# Tuning a nanobody against R-phycoerythrin subunit beta

The starting design is a 119-residue nanobody that sits against a largely helical surface of R-phycoerythrin subunit beta (cpeB) from Prochlorococcus marinus subsp. pastoris. All structures and binding changes here come from computation, not measurement.

Target: MTVSKSNQILSNDRDLENISNKNIEDIKEFINTANSRLDAIDSITNNSHAIAADAVTAMICENQDSVNTKISLDTTNKMSVCLRDGEIILRIVSYLLISDDESVLSKNCLKDLKNTYLALGVPLKNAIRVFELMRDATISDLKSTVNSMKGEKEFLSDLISNTEFQFERIINLLR

Starting design: QLQLVESGGGLVQPGGSLRLSCEASGFTFSSYSMAWYRQAPGKQRELVAFISTGGSTNYADSVKGRFTISRDNAKNTVYLQMNSLRPEDTAIYYCATYLWEGYTLFDYWGKGTPVTVSS

Predicted starting complex, target first:
Amino acid sequence: MTVSKSNQILSNDRDLENISNKNIEDIKEFINTANSRLDAIDSITNNSHAIAADAVTAMICENQDSVNTKISLDTTNKMSVCLRDGEIILRIVSYLLISDDESVLSKNCLKDLKNTYLALGVPLKNAIRVFELMRDATISDLKSTVNSMKGEKEFLSDLISNTEFQFERIINLLR
Amino acid sequence: QLQLVESGGGLVQPGGSLRLSCEASGFTFSSYSMAWYRQAPGKQRELVAFISTGGSTNYADSVKGRFTISRDNAKNTVYLQMNSLRPEDTAIYYCATYLWEGYTLFDYWGKGTPVTVSS
């Protein structure tokens, strides 16, 4: 007498279906969280000019000697270097947040930043302040982007901490 | 033509509150950072508050916790909510914006709105 294969199949199908449905839902949630994290990081790149320009502008506003007079051509030329480099740095930070591949921080690329600024006459104190303001603005952009999303947002705290870590490494190259 | 028009200034007693408004026209307001400055008699103009295009804010130490800058892009307006006002807050308050054209930065200013804090 053979045991009914339909009863064994129904038991295994129900167990497999329950396990499979739960695993599929876990995988879907993981993928949705990963996509949401990538979308938040992509916002940094898409907003990189605005973040960098606002940071340079805010640093200039904090230095009150430019308020009542036209901004000098020499100051504009020096600080436009920080704008261009700020955009590049924001792309580097975005890459580090995705890949954690520190090879982009190659010795010659970022290690020479301090010497380059000294040679160009860019005040290191002002450049450091710009990058601090960019860090704060990047974190604000991440919060705004993630808070507008539906679903779980547990990755935001880790993303903020990693952003602070990456900016601190870059800022320390100028100290 | 770029215009910034401040309003909401006046006379207020110490500990009181005022809300300044700055209405902008002649540019795409949402694309520019905005700032409030003030100038007291005999003093240099000083930054009070700054708000970025993305809504990030910075404040002078003297006003932190008492003043709040905000923006409403639909109304092309930046606000300064001033609470717990003190006599040393007496000044002409100016709205300003900064514009990058290429790698050259230009500044634009309103005419100012006077604020007096006295008994």
């Amino acid at each position: 007498m053979t045991v009914s294969k339909s009863n064994q199949i129904l038991s295994n199908d129900r167990d497999l279906e329950n396990i499979s449905n739960k695993n599929i839902e876990d995988i879907k949630e993981f993928i949705n969280t990963a996509n949401s994290r990538l979308d938040a990081i992509d916002s940094i790149t898409n907003n990189s000019h605005a973040i960098a320009a606002d940071a340079v502008t805010a640093m200039i506003c904090e230095n009150q000697d430019s308020v009542n007079t036209k901004i000098s051509l020499d100051t504009t030329n020096k600080m436009s270097v920080c704008l261009r480099d700020g955009e590049i740095i924001l792309r580097i930070v975005s890459y580090l947040l995705i890949s954690d591949d520190e090879s982009v921080l190659s010795k010659n690329c970022l290690k020479d930043l301090k010497n380059t600024y000294l040679a160009l006459g860019v005040p290191l104190k002002n450049a450091i302040r710009v990058f601090e303001l960019m860090r704060d603005a990047t974190i604000s952009d991440l919060k705004s982007t993630v808070n507008s999303m539906k679903g779980e947002k547990e990755f935001l705290s880790d993303l903020i901490s990693n952003t602070e870590f990456q900016f601190e490494r870059i800022i320390n190259l100028l100290r | 033509q770029l215009q910034l028009v401040e309003s909401g200034g006046g006379l207020v007693q110490p500990g009181g509150s005022l809300r300044l408004s700055c209405e902008a026209s002649g540019f795409t307001f949402s694309s520019y950072s905005m700032a409030w400055y003030r100038q007291a008699p005999g003093k240099q103009r000083e930054l009070v508050a700054f708000i970025s295009t993305g809504g990030s804010t910075n404040y002078a130490d003297s006003v932190k916790g008492r003043f709040t800058i905000s923006r409403d892009n639909a109304k092309n307006t930046v606000y300064l909510q001033m609470n717990s006002l003190r006599p040393e807050d007496t000044a002409i308050y100016y709205c300003a914006t900064y514009l990058w054209e290429g790698y050259t930065l230009f500044d634009y200013w309103g005419k100012g709105t006077p604020v007096t804090v006295s008994s």

Numbering is sequential along each chain, not by antibody convention. In the binder's CDR2, F50 rests on target T57, A58 and C61, while S52 and T53 meet target D54, with T53 supplying hydrogen bonds. Framework L47 also touches target C61. In CDR3, Y98 covers target T57 and C61, and W100 lies against target V56 and L83 and hydrogen-bonds to T57. Binder Y103 reaches target S80 and L83, and binder L105 meets target I71.

Each mutant is built from the template, the best design so far, and compared with it. All changes are in the binder.

## 1. S33T+A35T+L99T

S33T+A35T+L99T versus the template is a tie in predicted binding. In the template, CDR1 residue S33 only grazes target D54 and T57, while binder A35 and L99 make no lasting contact. The mutant cannot be placed reliably on the target, so contacts cannot explain the tie. The template stays.

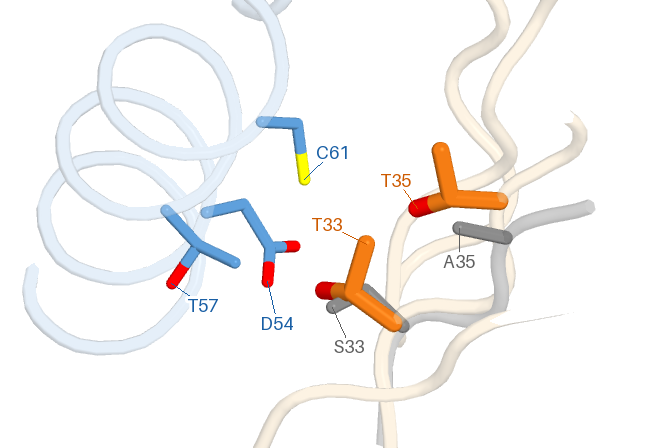
S33T and A35T near target D54, T57 and C61, with old side chains gray, new ones orange and target residues blue. Each close-up shows one of several predicted models, with close polar atoms joined by dashes; the text counts only contacts that most of the models share.

## 2. S33R+A35G

Following S33R+A35G, the binder is predicted to bind more weakly. Arginine might seem a natural partner for the acidic target D54, but its long side chain needs room, and glycine can loosen a backbone. With no trustworthy pose, neither CDR1 change can be singled out, and both are dropped.

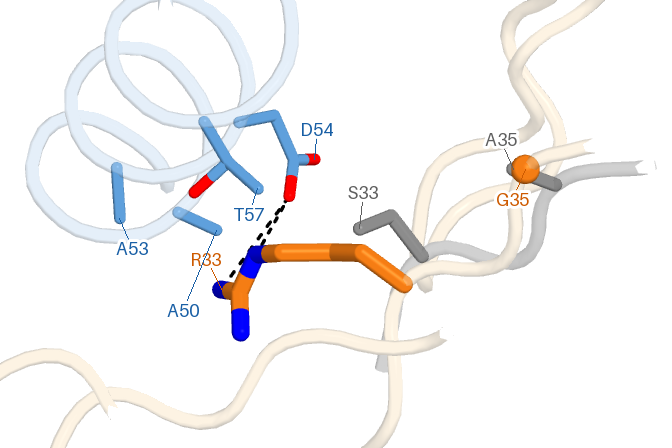
S33R and A35G beside target A50, A53, D54 and T57.

## 3. Y103L

With Y103L included, the binder is expected to track the template closely. The smaller leucine in CDR3 still meets target S80 but no longer reaches L83. Elsewhere, framework Q44 and R45 gain hydrogen bonds to the backbone of target D65 and N68, which may offset that loss. The template keeps its tyrosine.

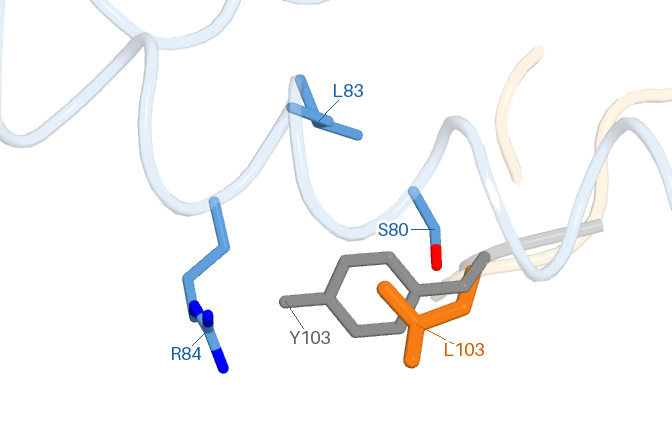
Y103L with target S80, L83 and R84.

## 4. S33T+L99T

As a variant of the template, S33T+L99T is a stronger binder in the model. Threonine keeps serine's hydroxyl and adds a methyl group, and binder T33 now hydrogen-bonds to target D54 while resting on T57. Binder F50 gains contact with target E62, although the contacts of binder S52 with target D54 and binder Y103 with target S80 fade.

Position 99 stays out of contact, so S33T is the likelier contributor, though it is not tested alone. Mutant 1 differs only by also carrying A35T, which suggests that threonine at 35 cancels the benefit. S33T+L99T becomes the template.

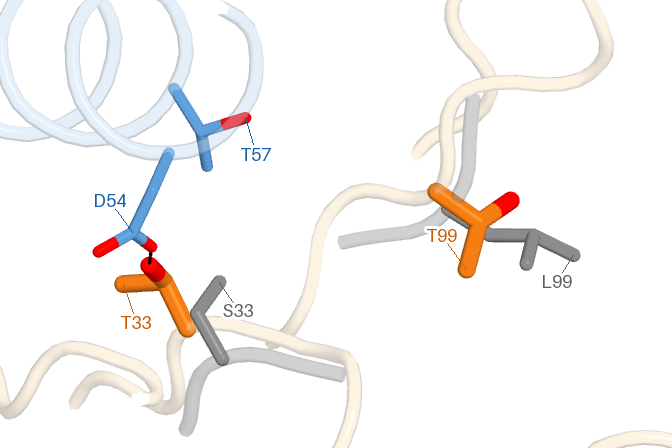
S33T and L99T, shown with target D54 and T57.

## 5. S52Y

S52Y against the template comes out even in computed binding. Serine in CDR2 merely brushes target D54, whereas tyrosine leans on target A58. Binder S31 and R45 gain hydrogen bonds, but binder Y98 leaves target T57 and C61, and binder W100 loses a hydrogen bond to the backbone of target A53. Gains and losses appear to balance, and the change is not kept.

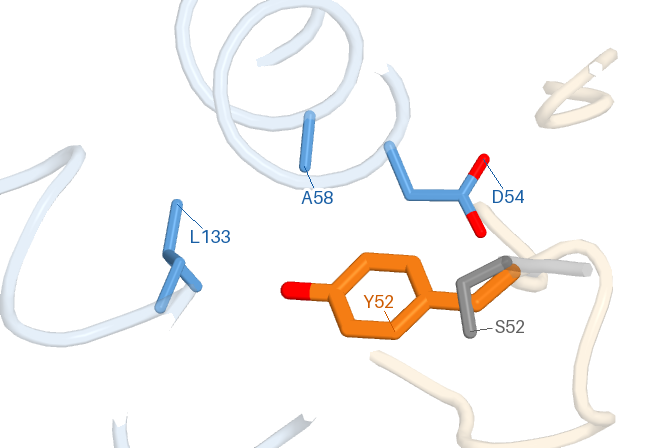
S52Y near target D54, A58 and L133.

## 6. F50W

After F50W, the binder is predicted to bind far more strongly. Tryptophan keeps this CDR2 position's contacts with target A58, C61 and E62, and its larger ring extends to target L133. It also hydrogen-bonds to target E62, which phenylalanine's side chain cannot do.

In CDR3, W100 picks up target M79 and L105 picks up target I60. The broader nonpolar contact and the added hydrogen bond plausibly explain the gain. This mutant is the new template.

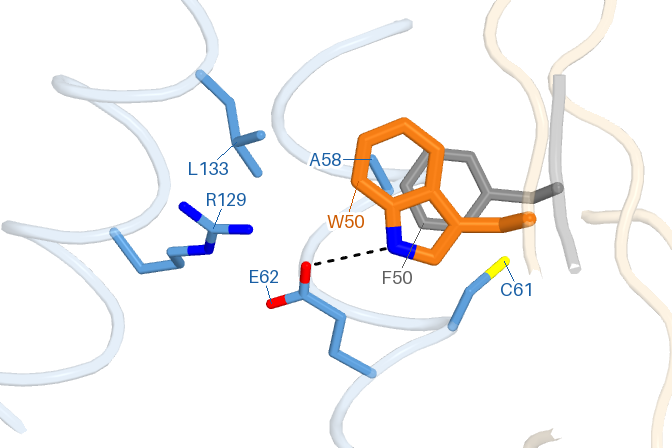
F50W among target A58, C61, E62, R129 and L133.

## 7. A35G+W50F+E101K

Carrying A35G+W50F+E101K, the binder is expected to underperform the template. Binder A35 now touches target C61 in the template, and glycine removes that contact. Phenylalanine at 50 gives up target L133 and the hydrogen bond to E62, and binder N58 loses its own bond to E62.

The charge reversal at CDR3 position 101 involves no stable contact before or after. The losses around 35 and 50 are a plausible cause, and the template stands.

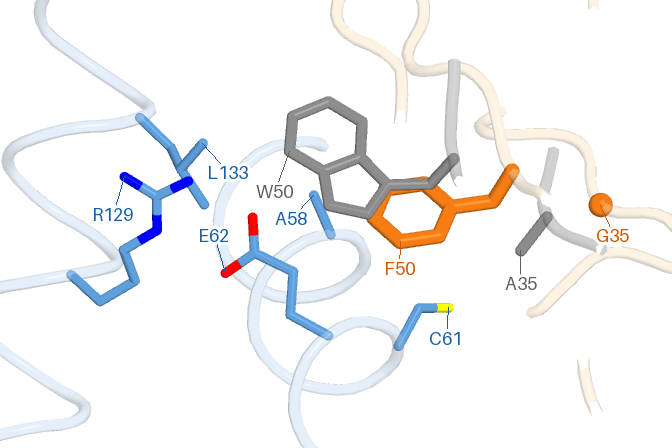
W50F and A35G with target A58, C61, E62 and L133.

## 8. A35G+W50F+D107Q

The A35G+W50F+D107Q variant is modelled as a far weaker binder than the template. Position 35 again loses target C61, and this time F50 loses target E62 altogether, along with L133. In CDR3, D107 lies against target I71, whereas glutamine only skims target T69. That extra loss may deepen the drop. None of these changes is kept.

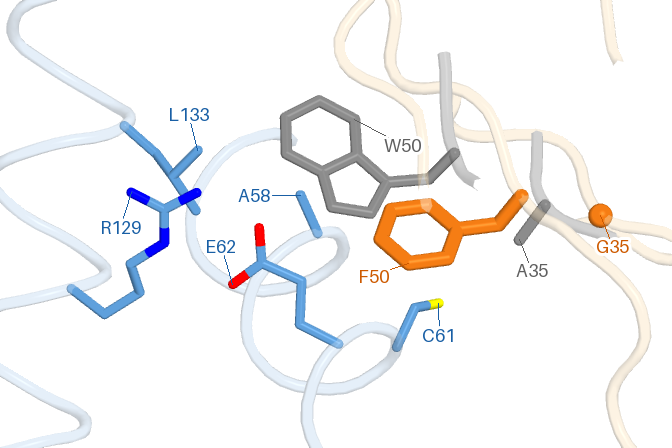
W50F and A35G facing target A58, C61, E62 and L133.

## 9. A35G+W50F+T53H

A35G+W50F+T53H versus the template gives the predicted advantage to the template. Histidine in CDR2 stays on target D54, reaches A137 and hydrogen-bonds to D141. However, the binder shifts: G35 lacks the contact with target C61, and F50 loses target A58, L133 and the hydrogen bond to E62. New contacts at one position need not improve the whole interface, and the mutant is set aside.

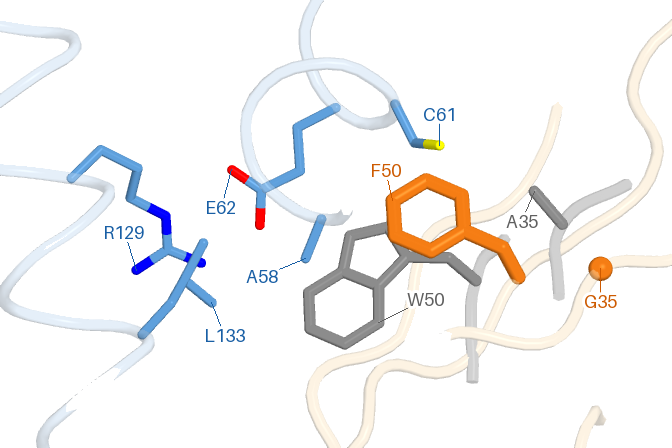
W50F and A35G alongside target A58, C61, E62 and L133.

## 10. T33A+A35G+W50F

Following T33A+A35G+W50F, predicted binding is much weaker. All three changes shrink side chains that touch the target helix running from D54 to E62, and alanine lacks the hydroxyl that binder T33 can offer target D54. The mutant has no dependable pose, so a looser hold on this helix is only an inference. The template is unchanged.

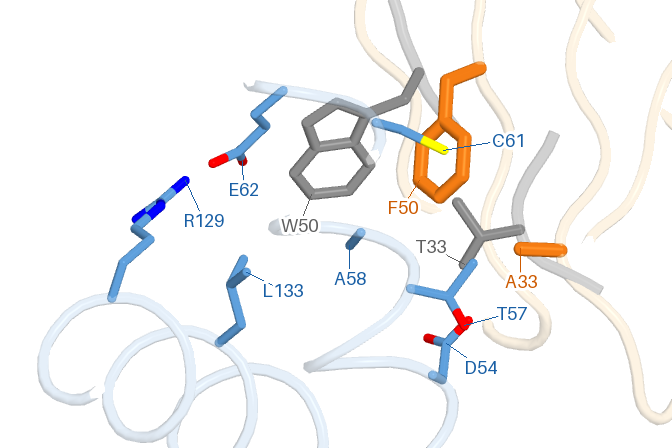
W50F and T33A with target D54, T57, A58, C61 and E62.

## 11. A35G+W50F+S52T

With A35G+W50F+S52T in place, the binder is expected to fall short of the template. Threonine at 52 makes only glancing contact with target D54 and A58. That seems too little to repay the loss of target C61 at position 35, and of target A58, L133 and the E62 hydrogen bond at position 50. The template stays.

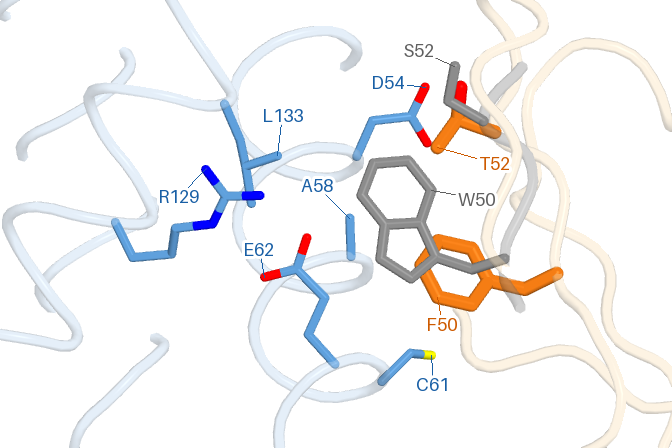
W50F and S52T near target D54, A58, C61, E62 and L133.

## 12. A35G+W50F+S52I

As a variant of the template, A35G+W50F+S52I is predicted to be a slightly stronger binder. The losses at 35 and 50 recur, but isoleucine settles on target A58, which F50 has left. The binder shifts, bringing its T33 onto target C61, and framework Y37 trades a hydrogen bond with the backbone of target C61 for one with Q64.

Only position 52 differs from mutant 11, so isoleucine outperforms threonine in this setting, perhaps because its larger, nonpolar side chain better suits the methyl group of target A58. Reaching A58 is no guarantee, since tyrosine does so in mutant 5 and only ties. All three changes enter the template.

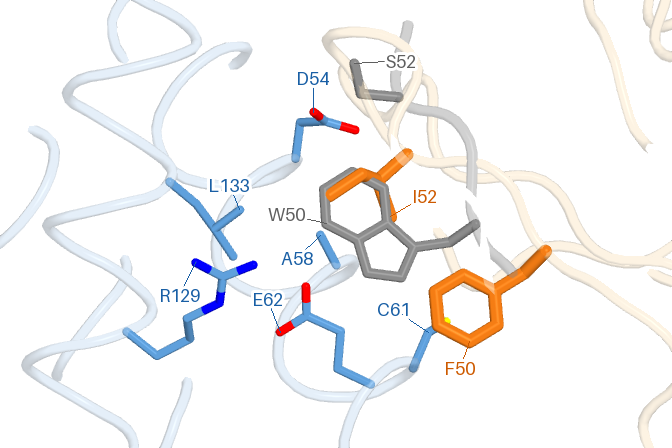
W50F and S52I near target D54, A58, C61, E62 and L133.

## 13. I52S+N58H

I52S+N58H against the template leaves the template far ahead in computed binding. Serine at 52 touches target D54 instead of A58. Binder T33 loses target T57 and C61, and binder Y37 loses its hydrogen bond to target Q64. New framework contacts with target S66 and V67 apparently do not compensate. Binder position 58, in CDR2, has no persistent contact in either form, so its share is unclear. Both changes are rejected.

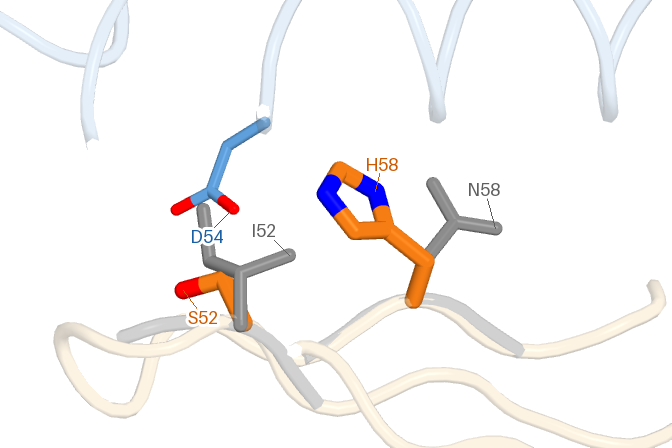
I52S and N58H with target D54, the old binder overlaid on the new pose.

## 14. I52S+T104R

After I52S+T104R, the binder is predicted to bind more weakly. Serine hardly reaches target D54 and A58, binder L47 loses its backbone hydrogen bond with target S66, and binder W100 leaves target M79. CDR3 position 104 does not engage the target as threonine or arginine. Together with mutant 13, this points to the value of I52, although neither isolates its removal. The template holds.

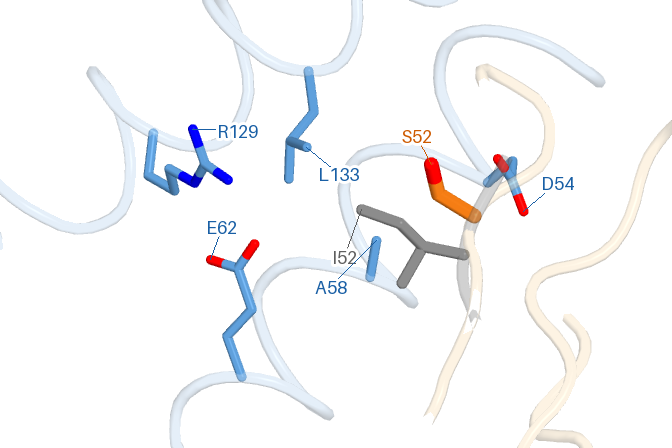
I52S beside target D54, A58, E62, R129 and L133.

## The final design and what the target favors

The best design is mutant 12, which differs from the start by S33T+A35G+S52I+L99T. It is predicted to bind far better than the starting design, and its modelled interface carries moderate confidence.

Final design: QLQLVESGGGLVQPGGSLRLSCEASGFTFSSYTMGWYRQAPGKQRELVAFIITGGSTNYADSVKGRFTISRDNAKNTVYLQMNSLRPEDTAIYYCATYTWEGYTLFDYWGKGTPVTVSS

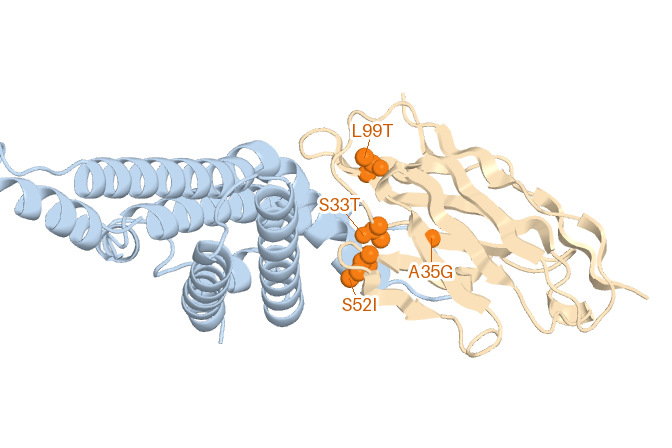
The final complex, with the target pale blue, the binder pale orange and side chains that differ from the start as orange spheres.

The predictions favor a binder that covers the target helix from D54 to E62. Small hydroxyl side chains suit target D54, which binder S31 and T53 hydrogen-bond in the final design. Threonine at 33 lies on target T57 and C61, isoleucine at 52 covers target A58, and an aromatic ring at 50 spans target C61 and E62. Tryptophan is strongly favored at 50 as a single change, but it is untested alongside I52. G35 is carried along with no evidence that it helps.

In CDR3, the large side chains of Y98, W100, Y103 and L105 cover the neighboring surface, including target V56, I71, M79 and L83. Of these only Y103 is varied, and leucine does about as well. Framework Y37 and L47 add hydrogen bonds to the target loop at Q64 and S66.

The predictions argue against threonine at 35, against serine or threonine in place of I52 and, from combined changes only, against arginine or alanine at 33. Mutants that add positive charge at the noncontacting positions 101 and 104 show no predicted benefit.